# Side-chain substitutions in a minibinder against aspartate dehydrogenase

This site on aspartate dehydrogenase from a Lachnospiraceae bacterium poses a mixed chemical problem: its strands and loops present nonpolar side chains beside charges and exposed backbone groups, and a binder must accommodate them together. All structures and binding effects described here are computed, not measured.

Target sequence: MFGRKKKAENSISYDPKTQRPAMRVSICTGEKVAGFIENDTGRFHDMFLIHDNKDLQRFCDMTGTTPEDLEKIY

Starting binder, 84 residues: SNSLMERARHRRMAKKALKMFDKFVKEDPKNYLKIYRAQVKHFKKNGLYDYLPYLKKRYLRNKARVEREQAAKAAAKGGKKKNQ

The two are predicted to dock like this:
């Protein structure tokens, strides 16, 4: 059993041919937002807030990367 | 009055940002240049021009440390060359 939010995230995840995973980090507060960058335009699409390392690891697992390798935007 | 309060606010903002710079580079050392560029932009946006030399000093210190750490890591991982 899962929430609608989790199912929607899985259903509308990214297209690895045209997008790549990234995390935006606020230079002012350190707030972290997971999302995807359009390869062609560089535009970042916010998906959800990263509250802790568990959220970060889950996003990385879903997108086939690691916290070390995940692209960061400041 | 307002000018004095503005200068005090700028000093507090700059001190916080310099501390946060060190923190972000510690957490994400391979992106030290990207983090520096973002902080320069933040300083300029907020009128903190007088504090840019302090940010540059921290950048250079962090860059030297990160590059030493990266070189040491590469040497250990490679294992094929003796450290001299």
């Amino acid at each position: 059993m899962f929430g609608r939010k989790k199912k929607a995230e899985n259903s509308i995840s990214y297209d690895p041919k045209t997008q790549r995973p990234a995390m935006r980090v606020s230079i002012c507060t350190g707030e972290k937002v997971a999302g995807f960058i359009e390869n062609d335009t560089g535009r970042f699409h916010d998906m959800f807030l990263i509250h802790d390392n568990k959220d970060l690891q889950r996003f990385c697992d879903m997108t086939g990367t690691t916290p070390e390798d995940l692209e960061k935007i400041y | 009055s307002n000018s004095l309060m503005e200068r005090a606010r700028h000093r507090r903002m700059a001190k916080k940002a310099l501390k946060m710079f060190d923190k972000f580079v510690k957490e994400d050392p391979k992106n030290y240049l990207k983090i520096y560029r973002a902080q320069v932009k933040h300083f300029k946006k907020n009128g903190l021009y007088d504090y840019l030399p302090y940010l540059k000093k921290r950048y250079l210190r962090n860059k030297a440390r990160v590059e030493r750490e990266q070189a040491a890591k590469a040497a250990a991982k490679g294992g094929k060359k003796k450290n001299q």

Each mutant is made from, and compared with, the best design so far, called the reference. Residues belong to the binder unless labelled as the target's.

## Helix positions around target I27 and Y74

For this binder, K34->L in helix 2 is predicted to be binding-neutral. Leucine gives up lysine's hydrogen bond to the target K72 backbone but still rests against target Y74, suggesting that the bond is dispensable. The reference keeps K34.

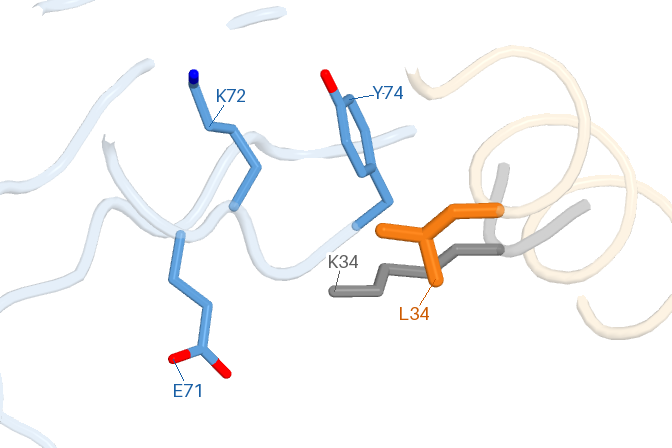
K34->L beside target E71, K72 and Y74, with the old side chain gray, the new one orange and target residues blue. Each close-up shows one of several predicted models, with close polar atoms joined by dashes; the text counts only contacts that most of the models share.

In terms of predicted binding, F24->M in helix 1 is an improvement, and the mutant becomes the reference. Phenylalanine lies against target V25, I27 and G30, whereas methionine meets target I27 and Y74, and M20 gains contact with target T29. A slimmer side chain may let the helix settle better.

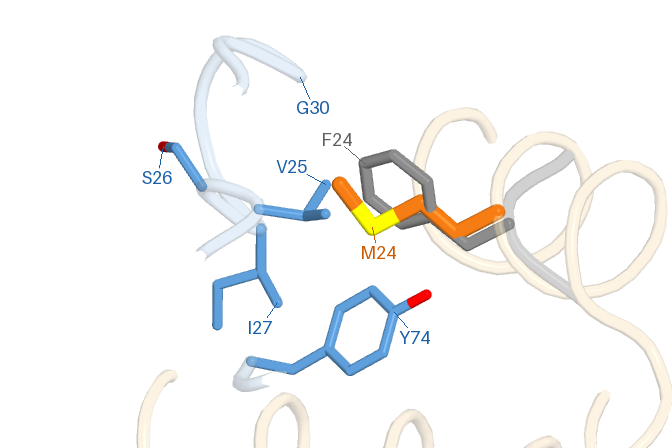
F24->M among target V25, I27, G30 and Y74.

The computed consequence of K34->E is weakened binding. Like leucine, glutamate retains contact with target Y74 and loses the backbone bond. Since leucine is tolerated, the negative charge is the likelier cause.

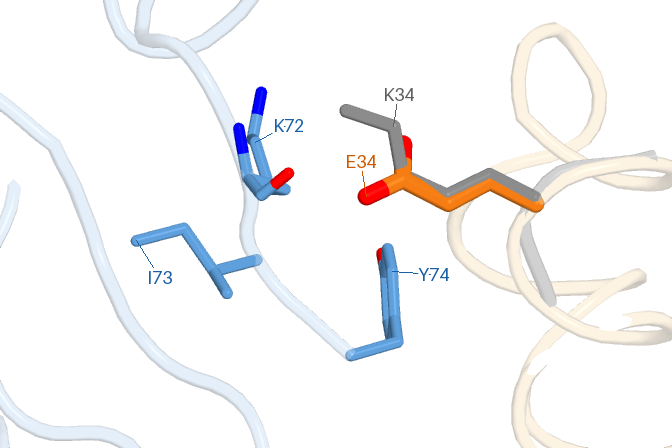
K34->E beside target K72, I73 and Y74.

The A38->G mutant, set against the reference, is a far weaker binder in prediction. Alanine's methyl group sits against target I27 and Y74, while glycine only grazes the isoleucine. Lost packing, and perhaps a more flexible helix 2, could explain the drop.

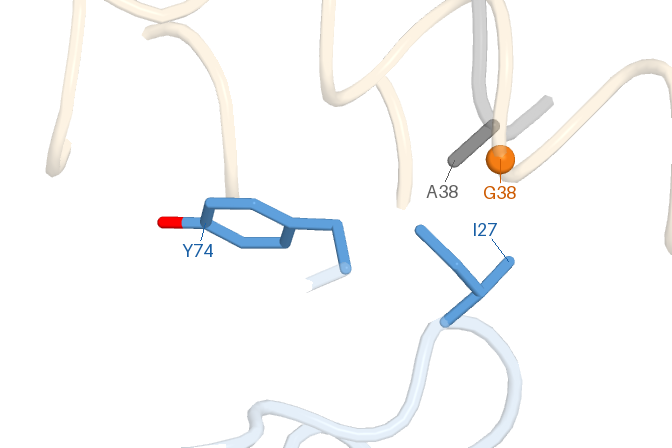
A38->G beside target I27 and Y74.

M24->Y/E27->D/A38->S sharply reduces modelled binding. Y24 adds contacts with target V25 and G30 and hydrogen bonds to the backbone of target S26 and G30. However, D27 loses a glancing contact with target K32, S38 trades contact with target I27 for a bond to the target Y74 backbone, and M20 leaves target T29. No substitution can be blamed alone, but extra hydrogen bonds evidently do not guarantee a gain.

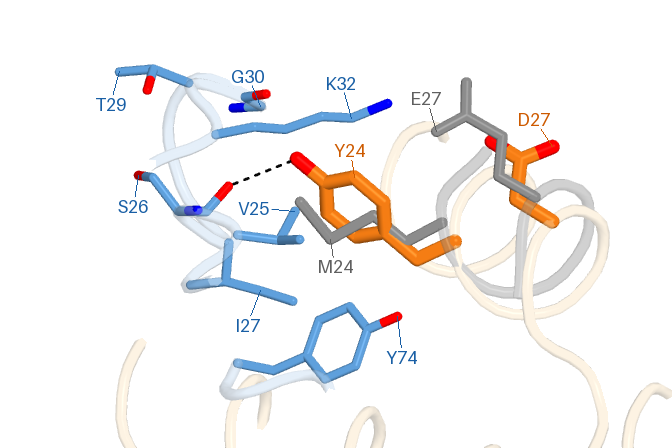
M24->Y/E27->D near target S26, I27, G30, K32 and Y74.

For this binder, M20->L/M24->Y/Y59->F is expected to hinder binding. L20 extends methionine's contact with target T29 to target C28 and G30. Y24 adds target V25 and a bond to the target S26 backbone, while position 59 in helix 3 stays off the interface. Tyrosine at 24, shared with the preceding mutant, is a plausible but unproven cause.

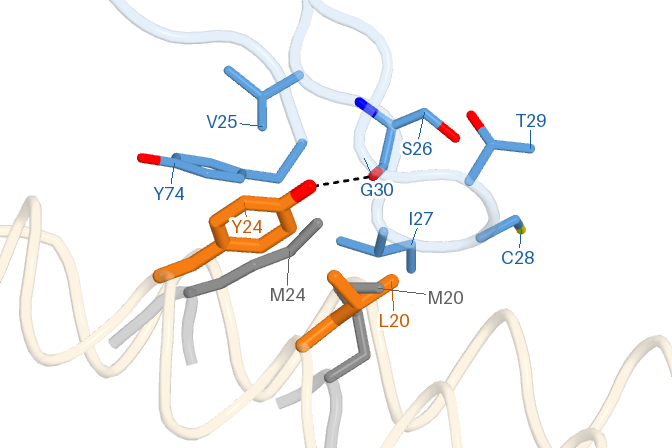
M20->L/M24->Y along target V25 to G30 and Y74.

## The binder loop and the adjoining helix end

In terms of computed binding, K30->W is a step backward. This loop lysine donates a hydrogen bond to the target E68 backbone, and tryptophan finds no lasting contact to replace it, which probably accounts for the loss.

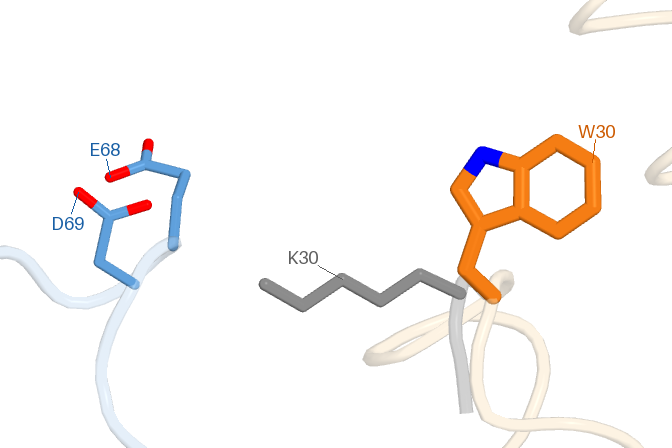
K30->W near target E68 and D69.

The predicted consequence of D28->Q is greatly weakened binding. The loop aspartate hydrogen-bonds to target Y74, whereas the longer, neutral glutamine lies against target K72. K30 also loses its backbone bond, so D28 may position the loop. New contacts of M20 with target I27 and M24 with target V25 do not compensate.

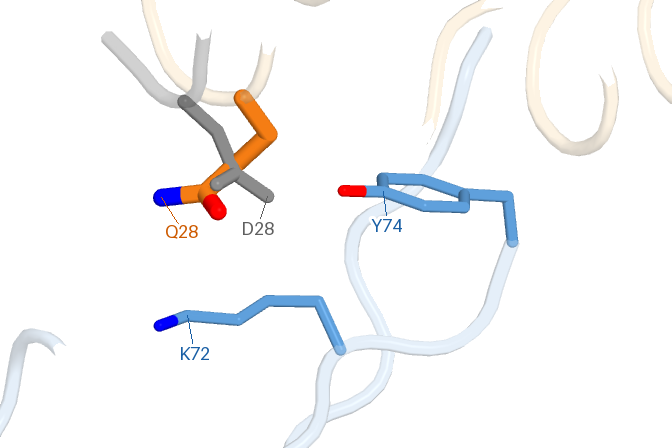
D28->Q beside target K72 and Y74.

The E27->Y mutant, set against the reference, is modelled as a weaker binder. Tyrosine leans on target K32, which glutamate only brushes, and M20 gains target I27 and C28. Yet M24 loses target I27 and Y74, suggesting that bulk here disturbs the seating of helix 1.

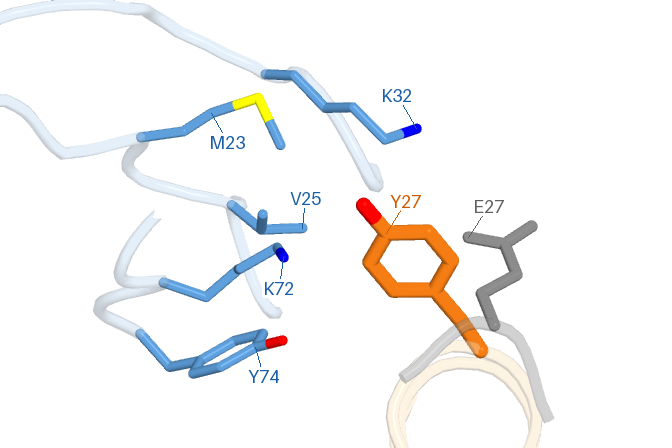
E27->Y near target M23, V25, K32, K72 and Y74.

## The face of helix 1

A17->F/M20->L/M24->L improves predicted binding, and all three substitutions enter the reference. F17 reaches target C28, where alanine has no stable contact. L20 spreads from target T29 across target I27 to G30, and L24 adds target V25 while keeping target I27 and Y74. Broader nonpolar coverage probably helps, although the individual contributions are unresolved.

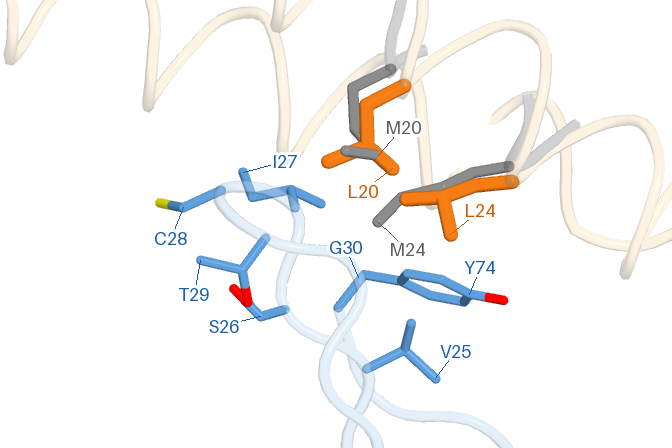
M20->L/M24->L along target V25 to G30 and Y74.

For this binder, F17->N/L24->K/K34->R is predicted to hinder binding severely. No reliable bound arrangement emerges, so the new contacts are unknown. Plausibly, polar replacements for F17 on target C28 and L24 on target V25, I27 and Y74 suit those surfaces poorly, but the effect of R34 cannot be separated.

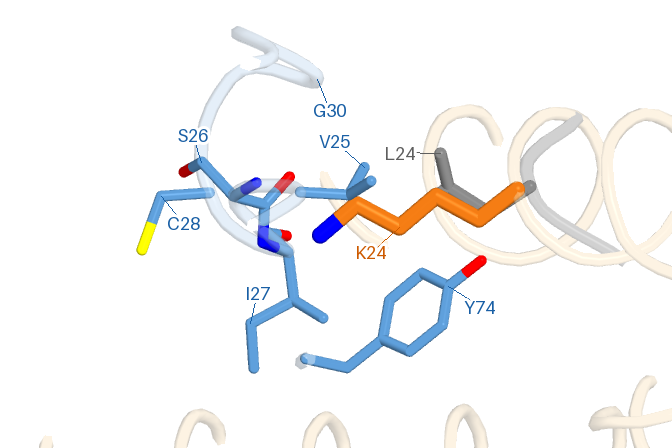
L24->K, overlaid on the reference's pose, near target V25, I27 and Y74.

In terms of modelled binding, E27->R is a large step backward. In the current reference, E27 forms a salt bridge with target K32. Arginine instead puts a positive charge near that lysine, and L24 loses target V25. Replacing attraction with repulsion is the likely cost.

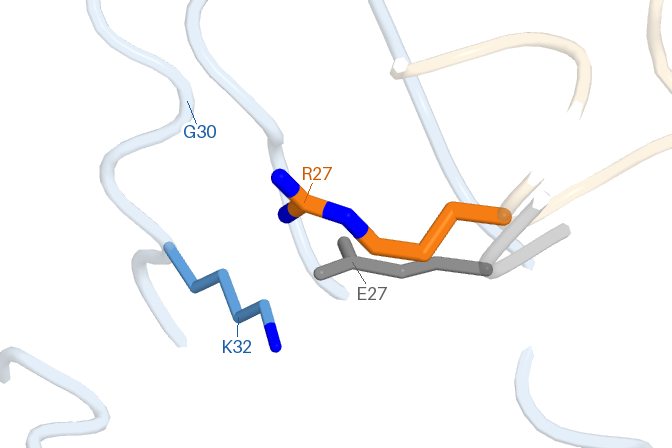
E27->R beside target G30 and K32.

The computed consequence of L24->F is much weaker binding. Phenylalanine keeps leucine's partners and adds target G30, but L20 loses target I27, T29 and G30. The ring appears to displace its neighbor, consistent with the earlier gain on replacing F24.

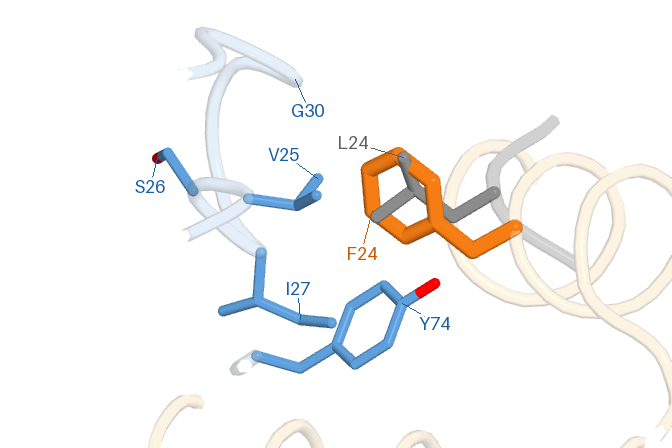
L24->F among target V25, I27, G30 and Y74.

## Helix 2 beside target I27 and C28

The Q39->Y mutant is predicted to be a stronger binder than the reference, and replaces it. Tyrosine preserves glutamine's packing against target I27 and adds a hydrogen bond to that residue's backbone. Its rigid ring may both cover the nonpolar side chain and hold the hydroxyl in place.

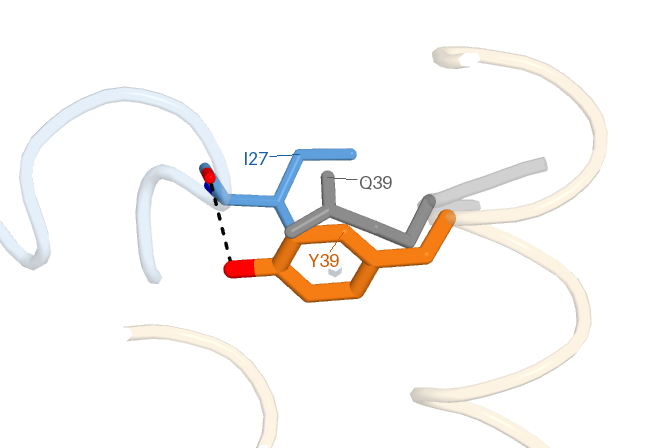
Q39->Y beside target I27.

H42->N does essentially nothing to expected binding, and H42 stays. Histidine touches target I27 and C28, the smaller asparagine only the former. The cysteine contact seems to matter little, perhaps because F17 and L20 also cover that residue.

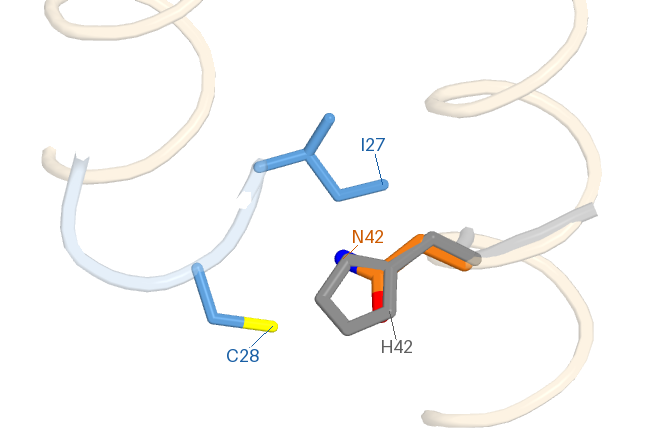
H42->N beside target I27 and C28.

## Positions along helices 1 and 3

For this binder, M5->L is computed to be binding-neutral and is not retained. Neither side chain, early in helix 1, makes a persistent contact with the target.

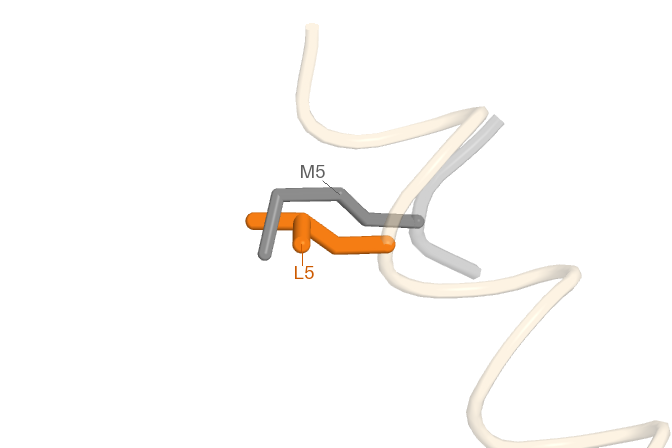
M5->L, with no target residue near enough to draw.

In terms of predicted binding, L20->Y/L24->F/E27->W is a major step backward. Y20 keeps target C28 but loses target T29 and G30, while F24 retains leucine's partners. W27 exchanges the salt bridge for packing against target M23, V25, K32, K72 and Y74. Crowding and the lost charge pair may both contribute, and L24->F is already costly alone in the previous reference.

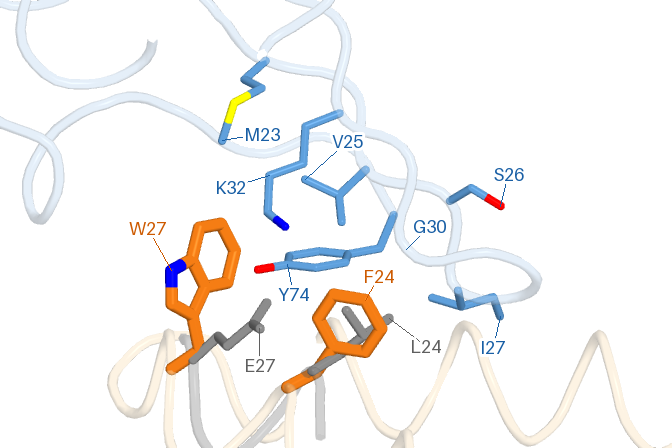
L24->F/E27->W near target M23, V25, I27, K32 and Y74.

The modelled consequence of K57->R/A75->K/G78->K is preserved binding, leaving the reference unchanged. These helix 3 positions make no stable target contact before or after substitution.

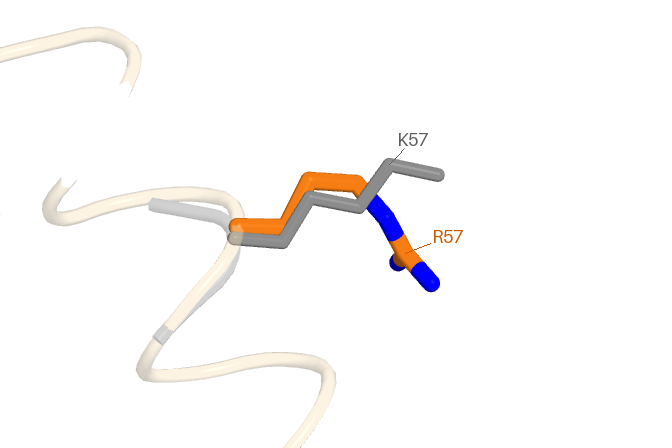
K57->R, with no target residue near enough to draw.

## What the target wants from a binder

The best design carries A17->F/M20->L/F24->L/Q39->Y. It is predicted to bind far better than the start, and its interface is modelled with confidence.

Final sequence: SNSLMERARHRRMAKKFLKLFDKLVKEDPKNYLKIYRAYVKHFKKNGLYDYLPYLKKRYLRNKARVEREQAAKAAAKGGKKKNQ

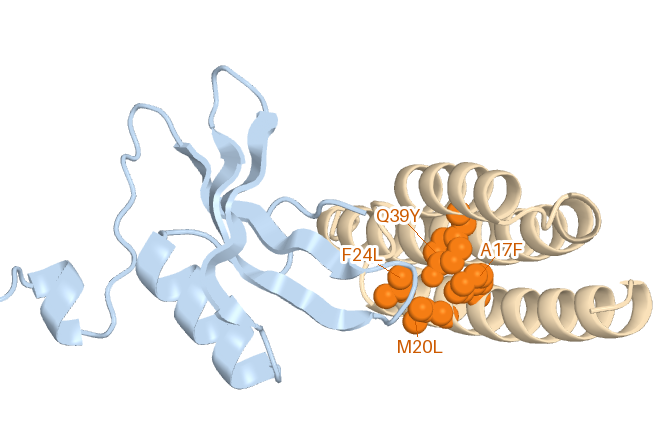
The final complex, with the target pale blue, the binder pale orange and side chains that differ from the start as orange spheres.

The predictions favor nonpolar coverage of target V25, I27 to G30 and Y74. F17, L20 and L24 supply it as a group, with an aliphatic side chain preferred at 24. Helix 2 contributes the methyl group of A38, the packing and backbone bond of Y39, and the untested contact of I35 with target Y74.

Around this patch, they favor specific polar partners: E27 for target K32, D28 for target Y74 and K30 for the target E68 backbone. Position 34 accepts lysine or leucine, position 42 accepts histidine or asparagine, and mutants confined to noncontacting positions offer no gain.

They disfavor aromatic rings at 24 or 27, positive charge at 27, glutamine at 28, tryptophan at 30, negative charge at 34 and glycine at 38. Added contacts tend not to pay when neighboring residues lose theirs.